# Mutating a nanobody against an acyl carrier protein

The target was an acyl carrier protein from Streptosporangiaceae.

Target sequence: MDGELHERLADMIAKAADGAVDPAEVLAGQARLSDLGVTSLAYLRLIDAVDAEFGVELDPAAVDSLDSLVDYIRLHG

Starting nanobody, numbered sequentially along the chain: QVQLVESGGGLVQAGGSLRLSCAASGFTNSIDAVAWFRRAPGKEREFVAAIEWSDGSTFYTDSVKGRFTISRDHAKNTVSLQMNSLRPEDTAVYYCAALESITDDGSLFWPMYWGQGTRVTVSA

Here is the predicted structure of the unmutated complex.
């Protein structure tokens, strides 16, 4: 189980959203980020943060949840 | 038809300034945010700056903070990137990108649209 990546990315989502999302709901992993309250600007902050940490250019069309973000990083990272 | 057209690229000496412009048209729904990305020779495309359309909130990647300013003009439906204190490592093709706000199956969605890019070269 890659729980360290899952928890790290959940933290990055929460930070990108600047307190607008419930971390417990992020950690459930399946909800769409927009349904959790992630704004478009927060999503762009997340793109920047993911690139900085993992060297991966996040594709918004392929990633819409914590689970899909984890999968995207594993595939491209 | 969504269209984003960048302009204002060119050759400039290190320490100089350049203003890029992005004209947006053809959106069926609201523009939610506009961002600039860049691709340097031999590198992957990277985020530069973004502005939220409605309230003007901004975000900048660390390497451009204090040097670049993103702004929007509601009347002209354009976004500008003022680039000051340019360095050779700012050399790249700069792309405008826009996030459209749409609802799909009850969920809010942000498809991203890209311009063709404008080349910026900063000479030593």
């Amino acid at each position: 189980m890659d729980g360290e990546l899952h928890e790290r990315l959940a933290d990055m989502i929460a930070k990108a959203a600047d307190g607008a999302v419930d971390p417990a709901e992020v950690l459930a992993g399946q909800a769409r980020l927009s349904d959790l309250g992630v704004t478009s600007l927060a999503y762009l902050r997340l793109i920047d943060a993911v690139d900085a940490e993992f060297g991966v250019e996040l594709d918004p069309a392929a990633v819409d949840s914590l689970d899909s973000l984890v999968d995207y990083i594993r595939l491209h990272g | 038809q969504v269209q984003l057209v960048e302009s204002g690229g060119g050759l400039v000496q290190a320490g100089g300034s350049l203003r890029l412009s992005c004209a947006a048209s053809g959106f069926t729904n609201s523009i939610d945010a506009v961002a600039w990305f860049r691709r340097a020779p031999g590198k992957e495309r990277e985020f530069v700056a973004a502005i939220e359309w409605s309230d003007g909130s901004t975000f900048y990647t660390d390497s451009v903070k204090g040097r670049f300013t993103i702004s929007r003009d509601h009347a002209k439906n354009t976004v500008s990137l003022q680039m000051n204190s340019l360095r050779p490592e700012d050399t790249a093709v700069y792309y405008c990108a826009a996030l459209e706000s749409i609802t799909d199956d009850g969920s809010l969605f942000w498809p991203m649209y890209w311009g063709q890019g404008t080349r910026v070269t900063v000479s030593a």

All structures and outcomes here were computed from predicted binding interfaces rather than measured.

## The CDRs against the target's Ser40 to Asp48 stretch

The first mutant changed binder Asp32 to Glu in CDR1 and Trp110 to Tyr in CDR3. Asp32 had touched and hydrogen-bonded to target Ser40, while Trp110 lay across target Ser34, Val38, Thr39 and Ser40. Computationally, the mutant bound less favorably than the starting design, which remained the baseline, the best design so far. Glu32 kept the aspartate's contacts, but Tyr110 reached only target Ser40 and Tyr43, and binder Ser107 lost its hydrogen bond to target Arg32. The smaller ring may have covered too little surface, though the two mutations were not separated.

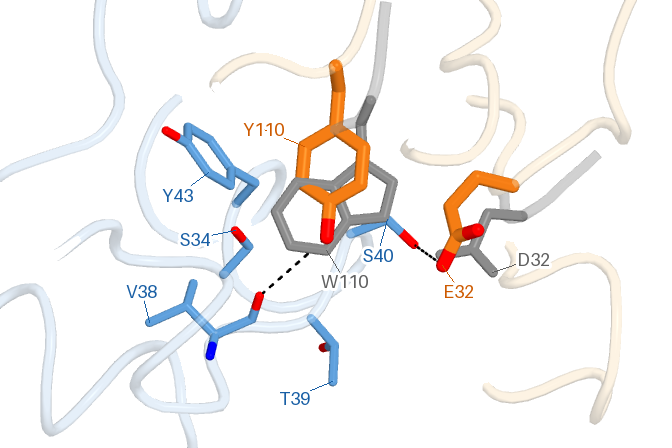
Binder Trp110 to Tyr and Asp32 to Glu, with old side chains in gray, new ones in orange, and target Ser34, Val38, Thr39, Ser40 and Tyr43 in blue. The close-ups each come from a single predicted structure, whose polar contacts are dashed; the description keeps to bonds found in a majority of the models.

In CDR2, Phe59 to Arg replaced a ring that rested against target Arg45 and Asp48. With this mutation in place, the baseline was predicted to be by far the better binder. The mutant could not be placed reliably on the target. Arginine might have paired with target Asp48, but it probably sacrificed ring packing and brought positive charge close to target Arg45.

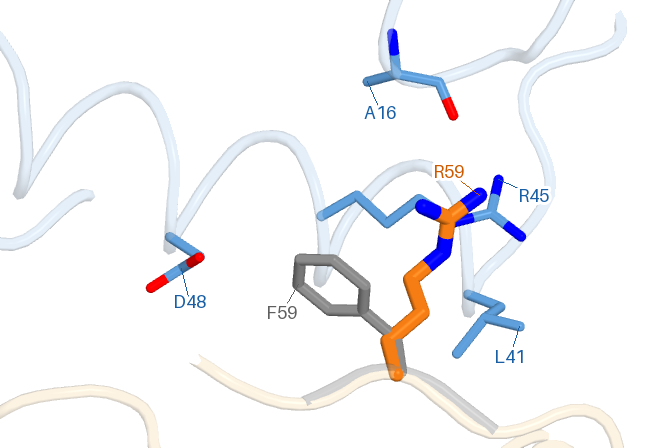
Binder Phe59 to Arg, overlaid on the baseline pose near target Leu41, Arg45 and Asp48.

Binder Trp110 to Gln removed the indole from target Ser34, Val38, Thr39 and Ser40. Predicted affinity turned out lower. Gln110 found no lasting contact and the nanobody shifted: its Ser107 left target Arg32, its Leu108 lost a backbone hydrogen bond to target Ser34, and its Phe109 met target Asp64. The large ring seemed to have held the neighboring loop in position.

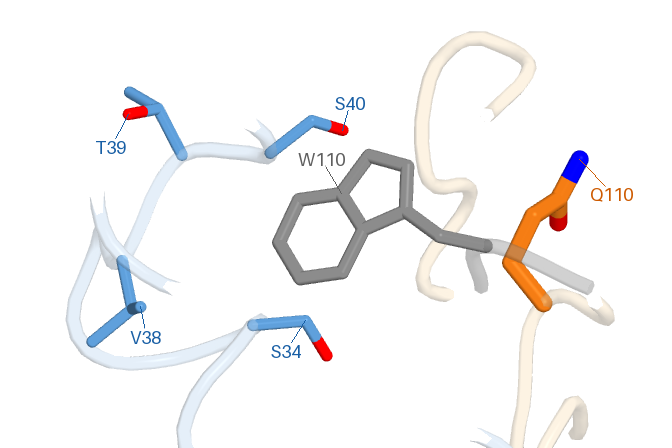
Binder Trp110 to Gln beside target Ser34, Val38, Thr39 and Ser40.

Ala50 to Leu enlarged a CDR2 side chain whose methyl group sat against target Leu44. On the prediction, I'd call it a heavy loss for binding. No trustworthy bound arrangement emerged. Binder Ala35, Phe37, Phe47 and Leu99 already surrounded target Leu44, so the extra bulk likely filled space that the target's side chain needed.

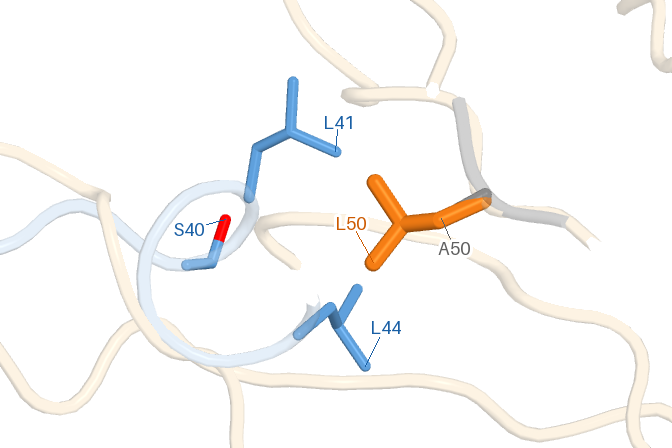
Binder Ala50 to Leu, overlaid on the baseline pose near target Ser40, Leu41 and Leu44.

The next mutant combined Trp110 to Ile with Met112 to Val in CDR3. The tryptophan had covered target Ser34 and Val38 through Ser40, and the methionine had touched target Pro60. The expected effect on affinity was severely detrimental. The docking was too uncertain to read contacts from. Short, branched side chains may have lacked the necessary reach despite being hydrophobic, but neither could be blamed alone.

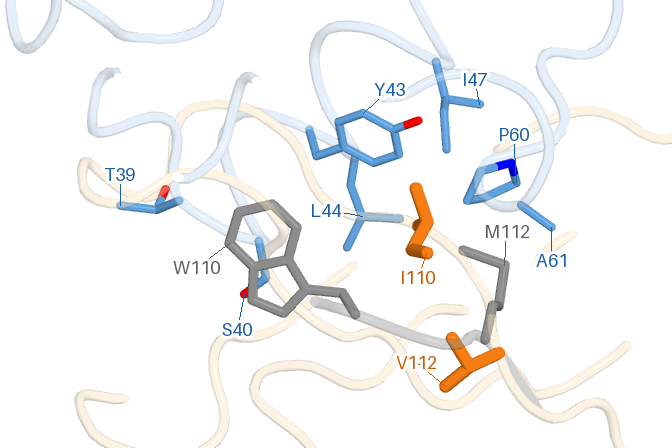
Binder Trp110 to Ile and Met112 to Val, overlaid on the baseline pose near target Ser40, Tyr43, Ile47 and Pro60.

Binder Ala33 to Leu came with Ser107 to Gly. Ala33, in CDR1, had only grazed target Ser40 and Leu44, while Ser107, in CDR3, leaned on target Arg32 and hydrogen-bonded to it. In the calculation, this mutant bound less well than the baseline. Its position on the target was unresolved. Crowding by the leucine and loss of the serine hydroxyl were both plausible causes.

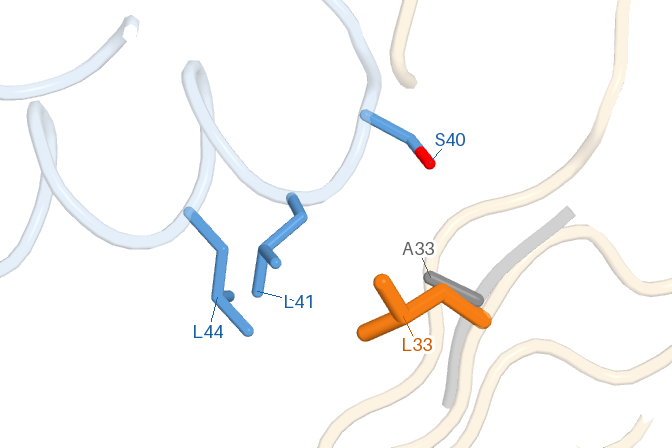
Binder Ala33 to Leu beside target Ser40, Leu41 and Leu44.

Another pair changed binder Ala33 to Tyr, at the edge of target Ser40 and Leu44, and binder Phe59 to Tyr, against target Arg45 and Asp48. Had these gone ahead, the baseline would have been much the stronger predicted binder. No convincing complex formed. I suspected that a ring at position 33 was too bulky, although the added hydroxyl at 59 could also have contributed.

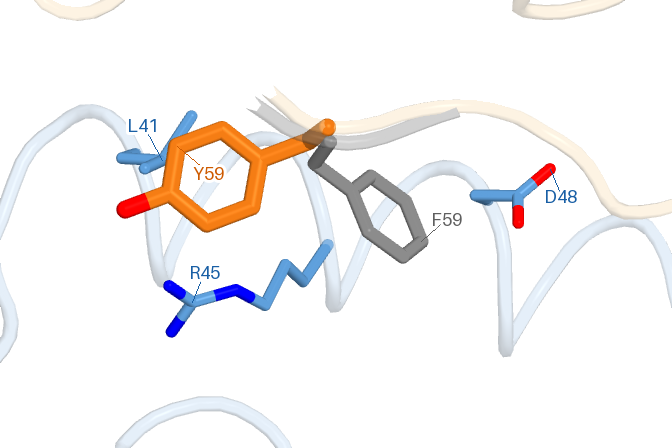
Binder Phe59 to Tyr, overlaid on the baseline pose near target Leu41, Arg45 and Asp48.

## CDR3 beside target Arg32 and Ser34

Binder Ser107 to Trp and Trp110 to Glu replaced both the serine bonded to target Arg32 and the indole over target Ser34, Val38, Thr39 and Ser40. Computed affinity came out far lower. The model gave no dependable binding geometry. Burying a carboxylate where an aromatic ring had been would probably be costly, and the new tryptophan may have added steric strain.

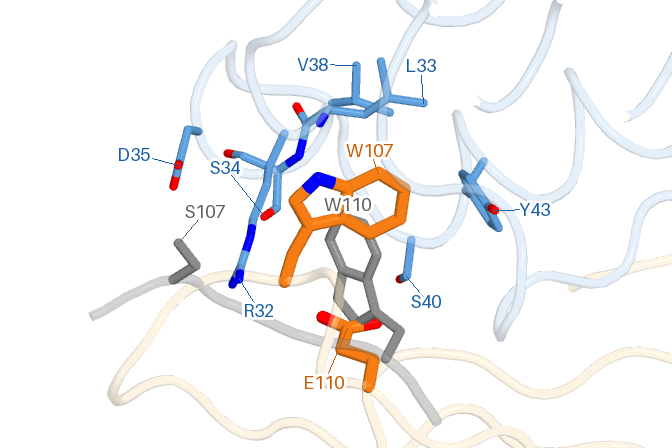
Binder Ser107 to Trp and Trp110 to Glu, overlaid on the baseline pose near target Arg32, Ser34, Val38 and Ser40.

Leu108 to Gly and Pro111 to Leu were made together in CDR3. Leu108 had packed against target Ser34 and bonded to it through the backbone, whereas Pro111 had no persistent target contact. I'd call the pair a predicted winner for binding, and it became the baseline. Gly108 kept the backbone hydrogen bond, and Leu111 made no regular contact either. Binder Trp110 traded target Thr39 for Leu33 and gained a hydrogen bond to target Ser40. Binder Glu52 met target Leu41, while binder Ser107 lost its bond to target Arg32. Adding glycine and removing proline both free the backbone, so either or both may have let the loop settle better.

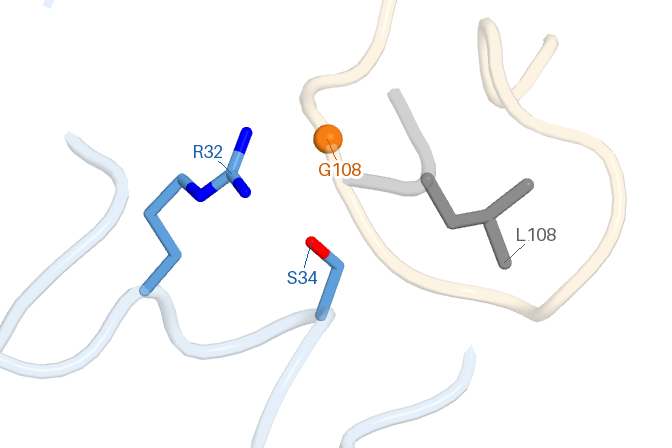
Binder Leu108 to Gly beside target Arg32 and Ser34.

On this baseline, binder Trp110 to Tyr was tested alone. The indole now touched target Leu33, Ser34, Val38, Ser40 and Tyr43, with a hydrogen bond to Ser40. The modelled effect on affinity was detrimental. Tyr110 retained packing only with target Ser40 and Tyr43, and formed a main-chain hydrogen bond with target Ala61. Binder Phe109 reached target Asp64, but binder Asp32 lost its bond to target Ser40 and binder Glu52 left target Leu41. In this loop, tyrosine apparently could not cover the same patch.

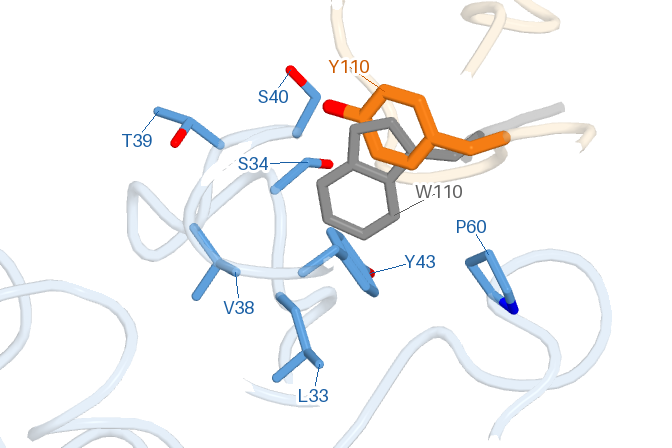
Binder Trp110 to Tyr among target Leu33, Ser34, Val38, Ser40 and Tyr43.

## The CDR2 rim near target Leu41

Binder Ser57 to Lys lengthened a residue that just brushed target Leu41. Computationally, the mutant bound unfavorably compared with the baseline. Lys57 made the same glancing contact, while binder Ala50 came away from target Leu44 and binder Phe109 picked up target Asp64. Repulsion from nearby target Arg45 was conceivable, but the lysine's own contacts did not explain the result.

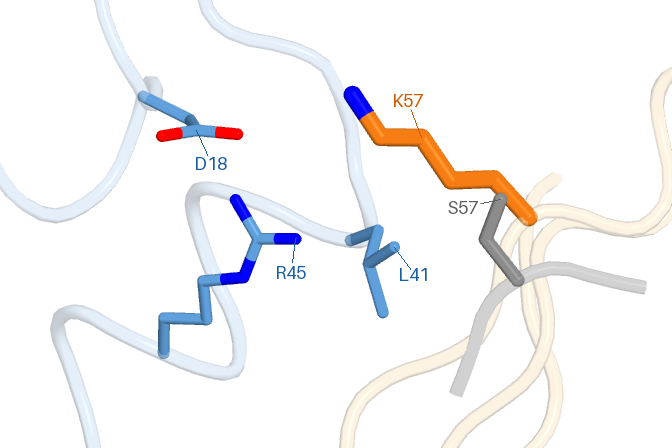
Binder Ser57 to Lys near target Asp18, Leu41 and Arg45.

## CDR3 between target Ser34 and Asp64

Binder Phe109 to Gly removed a ring from a position that only skimmed target Ser34. With this change, the baseline was predicted to be roughly matched, and it stayed in place. The backbone hydrogen bond to target Ser34 passed from binder Gly108 to Gly109. Binder Trp110 exchanged target Leu33 for Thr39, binder Met112 gained target Ile47, and binder Asp32 lost its bond to target Ser40. The gains and losses seemed to cancel.

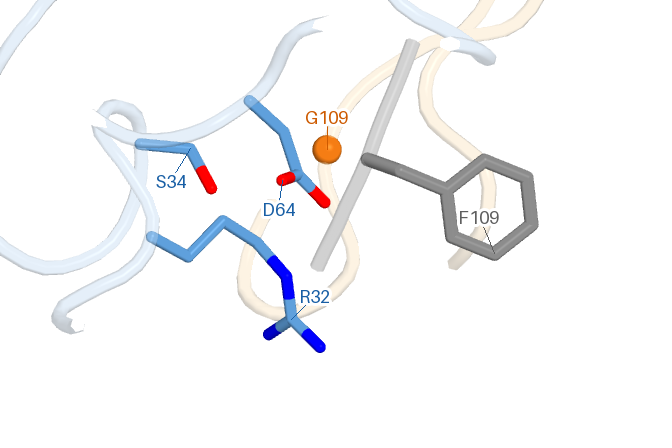
Binder Phe109 to Gly near target Arg32, Ser34 and Asp64.

Ser101 to Ile altered a CDR3 residue that had no consistent contact with the target. Predicted affinity turned out higher, and the mutation was carried forward. Ile101 only lightly touched target Ser34, Val38 and Ser40, but binder Trp110 now extended to target Pro60 and Asp64. The benefit was probably indirect, with the branched hydrophobic side chain helping to position the loop and its ring.

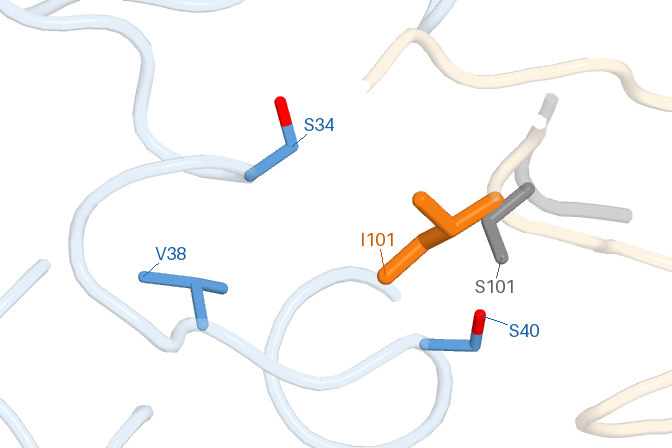
Binder Ser101 to Ile beside target Ser34, Val38 and Ser40.

Binder Trp110 to Tyr was then made with Ile101 present. Here the tryptophan had contacted target Ser34, Val38, Thr39, Ser40, Tyr43, Pro60 and Asp64, hydrogen-bonding to Asp64. I'd call this mutation a winner for modelled binding, and it became the baseline. Tyr110 nestled against target Leu33, Ser34, Tyr43, Pro60 and Asp64 and hydrogen-bonded to the backbone of target Ser34 and Val38. Binder Leu99 gained target Tyr43, while binder Glu52 left target Leu41.

The same mutation had lowered predicted affinity in a design that differed only by having serine at 101. Ile101 likely helped seat the phenol where its hydroxyl, which can both donate and accept hydrogen bonds, could reach the target's main chain.

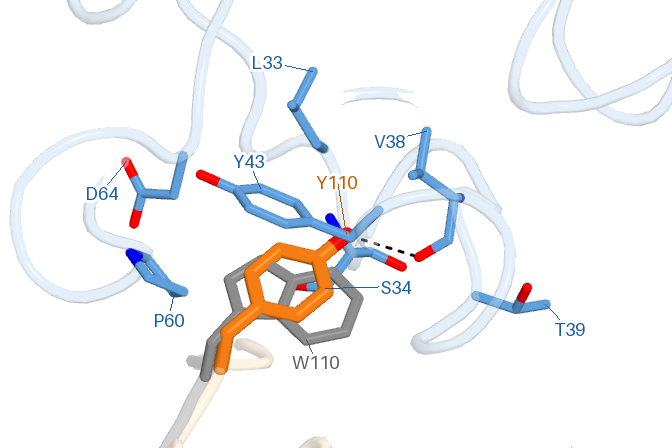
Binder Trp110 to Tyr among target Leu33, Ser34, Val38, Tyr43, Pro60 and Asp64.

Binder Gly108 to Asp put a charge on a residue whose backbone bonded to target Ser34 and Asp35. Essentially no effect on affinity was predicted, and glycine stayed. Asp108 kept those bonds, added a backbone bond to target Arg32 and packed against target Ser34, but lay near the similarly charged target Asp35. Binder Leu99 lost target Tyr43, and binder Ile101 lost target Ser34, perhaps offsetting the gains.

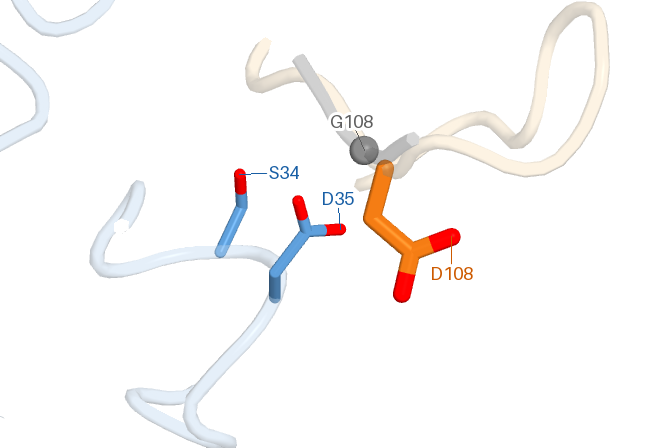
Binder Gly108 to Asp beside target Ser34 and Asp35.

Binder Gly108 to Lys placed the opposite charge at the same backbone contact with target Ser34 and Asp35. Computationally, it bound comparably to the baseline and was not kept. Lys108 made the same bonds and packing as the aspartate, with the same losses at binder Leu99 and Ile101. Since opposite charges fared alike, this position appeared to work mainly through its backbone.

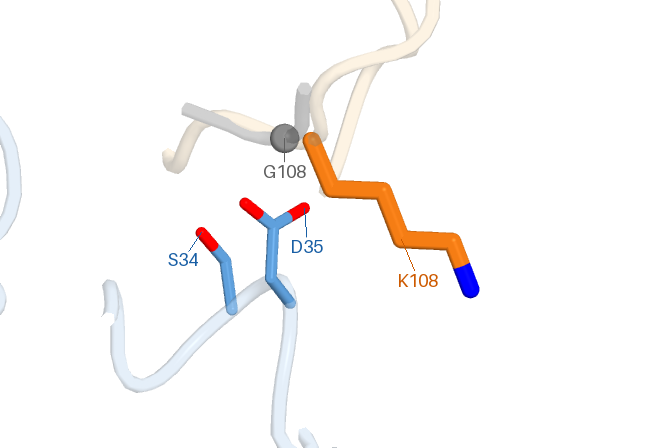
Binder Gly108 to Lys beside target Ser34 and Asp35.

Binder Gly108 to Pro was paired with Tyr110 to Trp. The glycine had bonded to target Ser34 and Asp35, and the tyrosine to the backbone of target Ser34 and Val38 while packing between Leu33, Ser34, Tyr43, Pro60 and Asp64. Had this pair gone ahead, the baseline would have remained the better predicted binder. Pro108 touched target Ser34 and Asp35 but hydrogen-bonded only to Arg32. Trp110 packed broadly and bonded to target Asp64 in place of the tyrosine's partners, and binder Ile101 lost target Ser34 and Thr39. Tryptophan had already proved the weaker predicted choice alongside Ile101, and proline's lack of a backbone NH may have added to the cost.

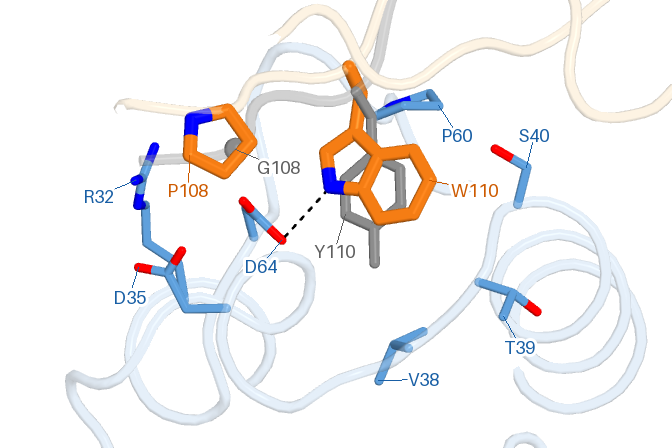
Binder Tyr110 to Trp and Gly108 to Pro near target Arg32, Asp35, Val38, Pro60 and Asp64.

## The whole interface

The best design carried Ser101 to Ile, Leu108 to Gly, Trp110 to Tyr and Pro111 to Leu, all in CDR3. It was predicted to bind far better than the starting nanobody, with a confidently modelled interface.

Final sequence: QVQLVESGGGLVQAGGSLRLSCAASGFTNSIDAVAWFRRAPGKEREFVAAIEWSDGSTFYTDSVKGRFTISRDHAKNTVSLQMNSLRPEDTAVYYCAALEIITDDGSGFYLMYWGQGTRVTVSA

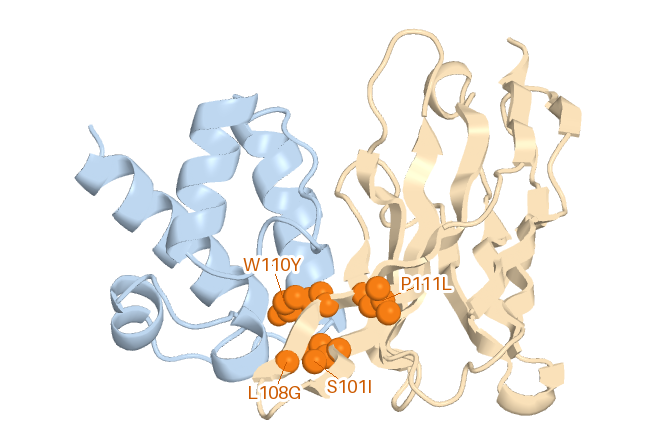
The final complex, with the target in pale blue, the binder in pale orange and the side chains that differ from the start as orange spheres.

The predictions favored a snug hydrophobic seat for target Leu44, built from binder Ala35, Phe37, Ala50 and Leu99. Around it, binder Asp32 bonded to target Ser40, binder Phe47, Phe59 and Thr61 met target Asp48, and binder Met112 touched target Pro60. Binder Arg45 formed a salt bridge with target Glu57. Several of these positions were never mutated, but the results favored keeping Ala50 small and Phe59 unchanged. Bulk at binder position 33 also looked best avoided, though it was tested only in double mutants.

In CDR3, the predictions favored an aromatic residue at 110, as mutants carrying glutamine, isoleucine or glutamate there all fell behind. Tryptophan was preferred with serine at 101, but the best combination was Tyr110 with the hydrophobic Ile101. Gly108 and Leu111 were favored as a pair, and position 108 tolerated either charge while its backbone still bonded to target Ser34 and Asp35, which made proline a doubtful choice there.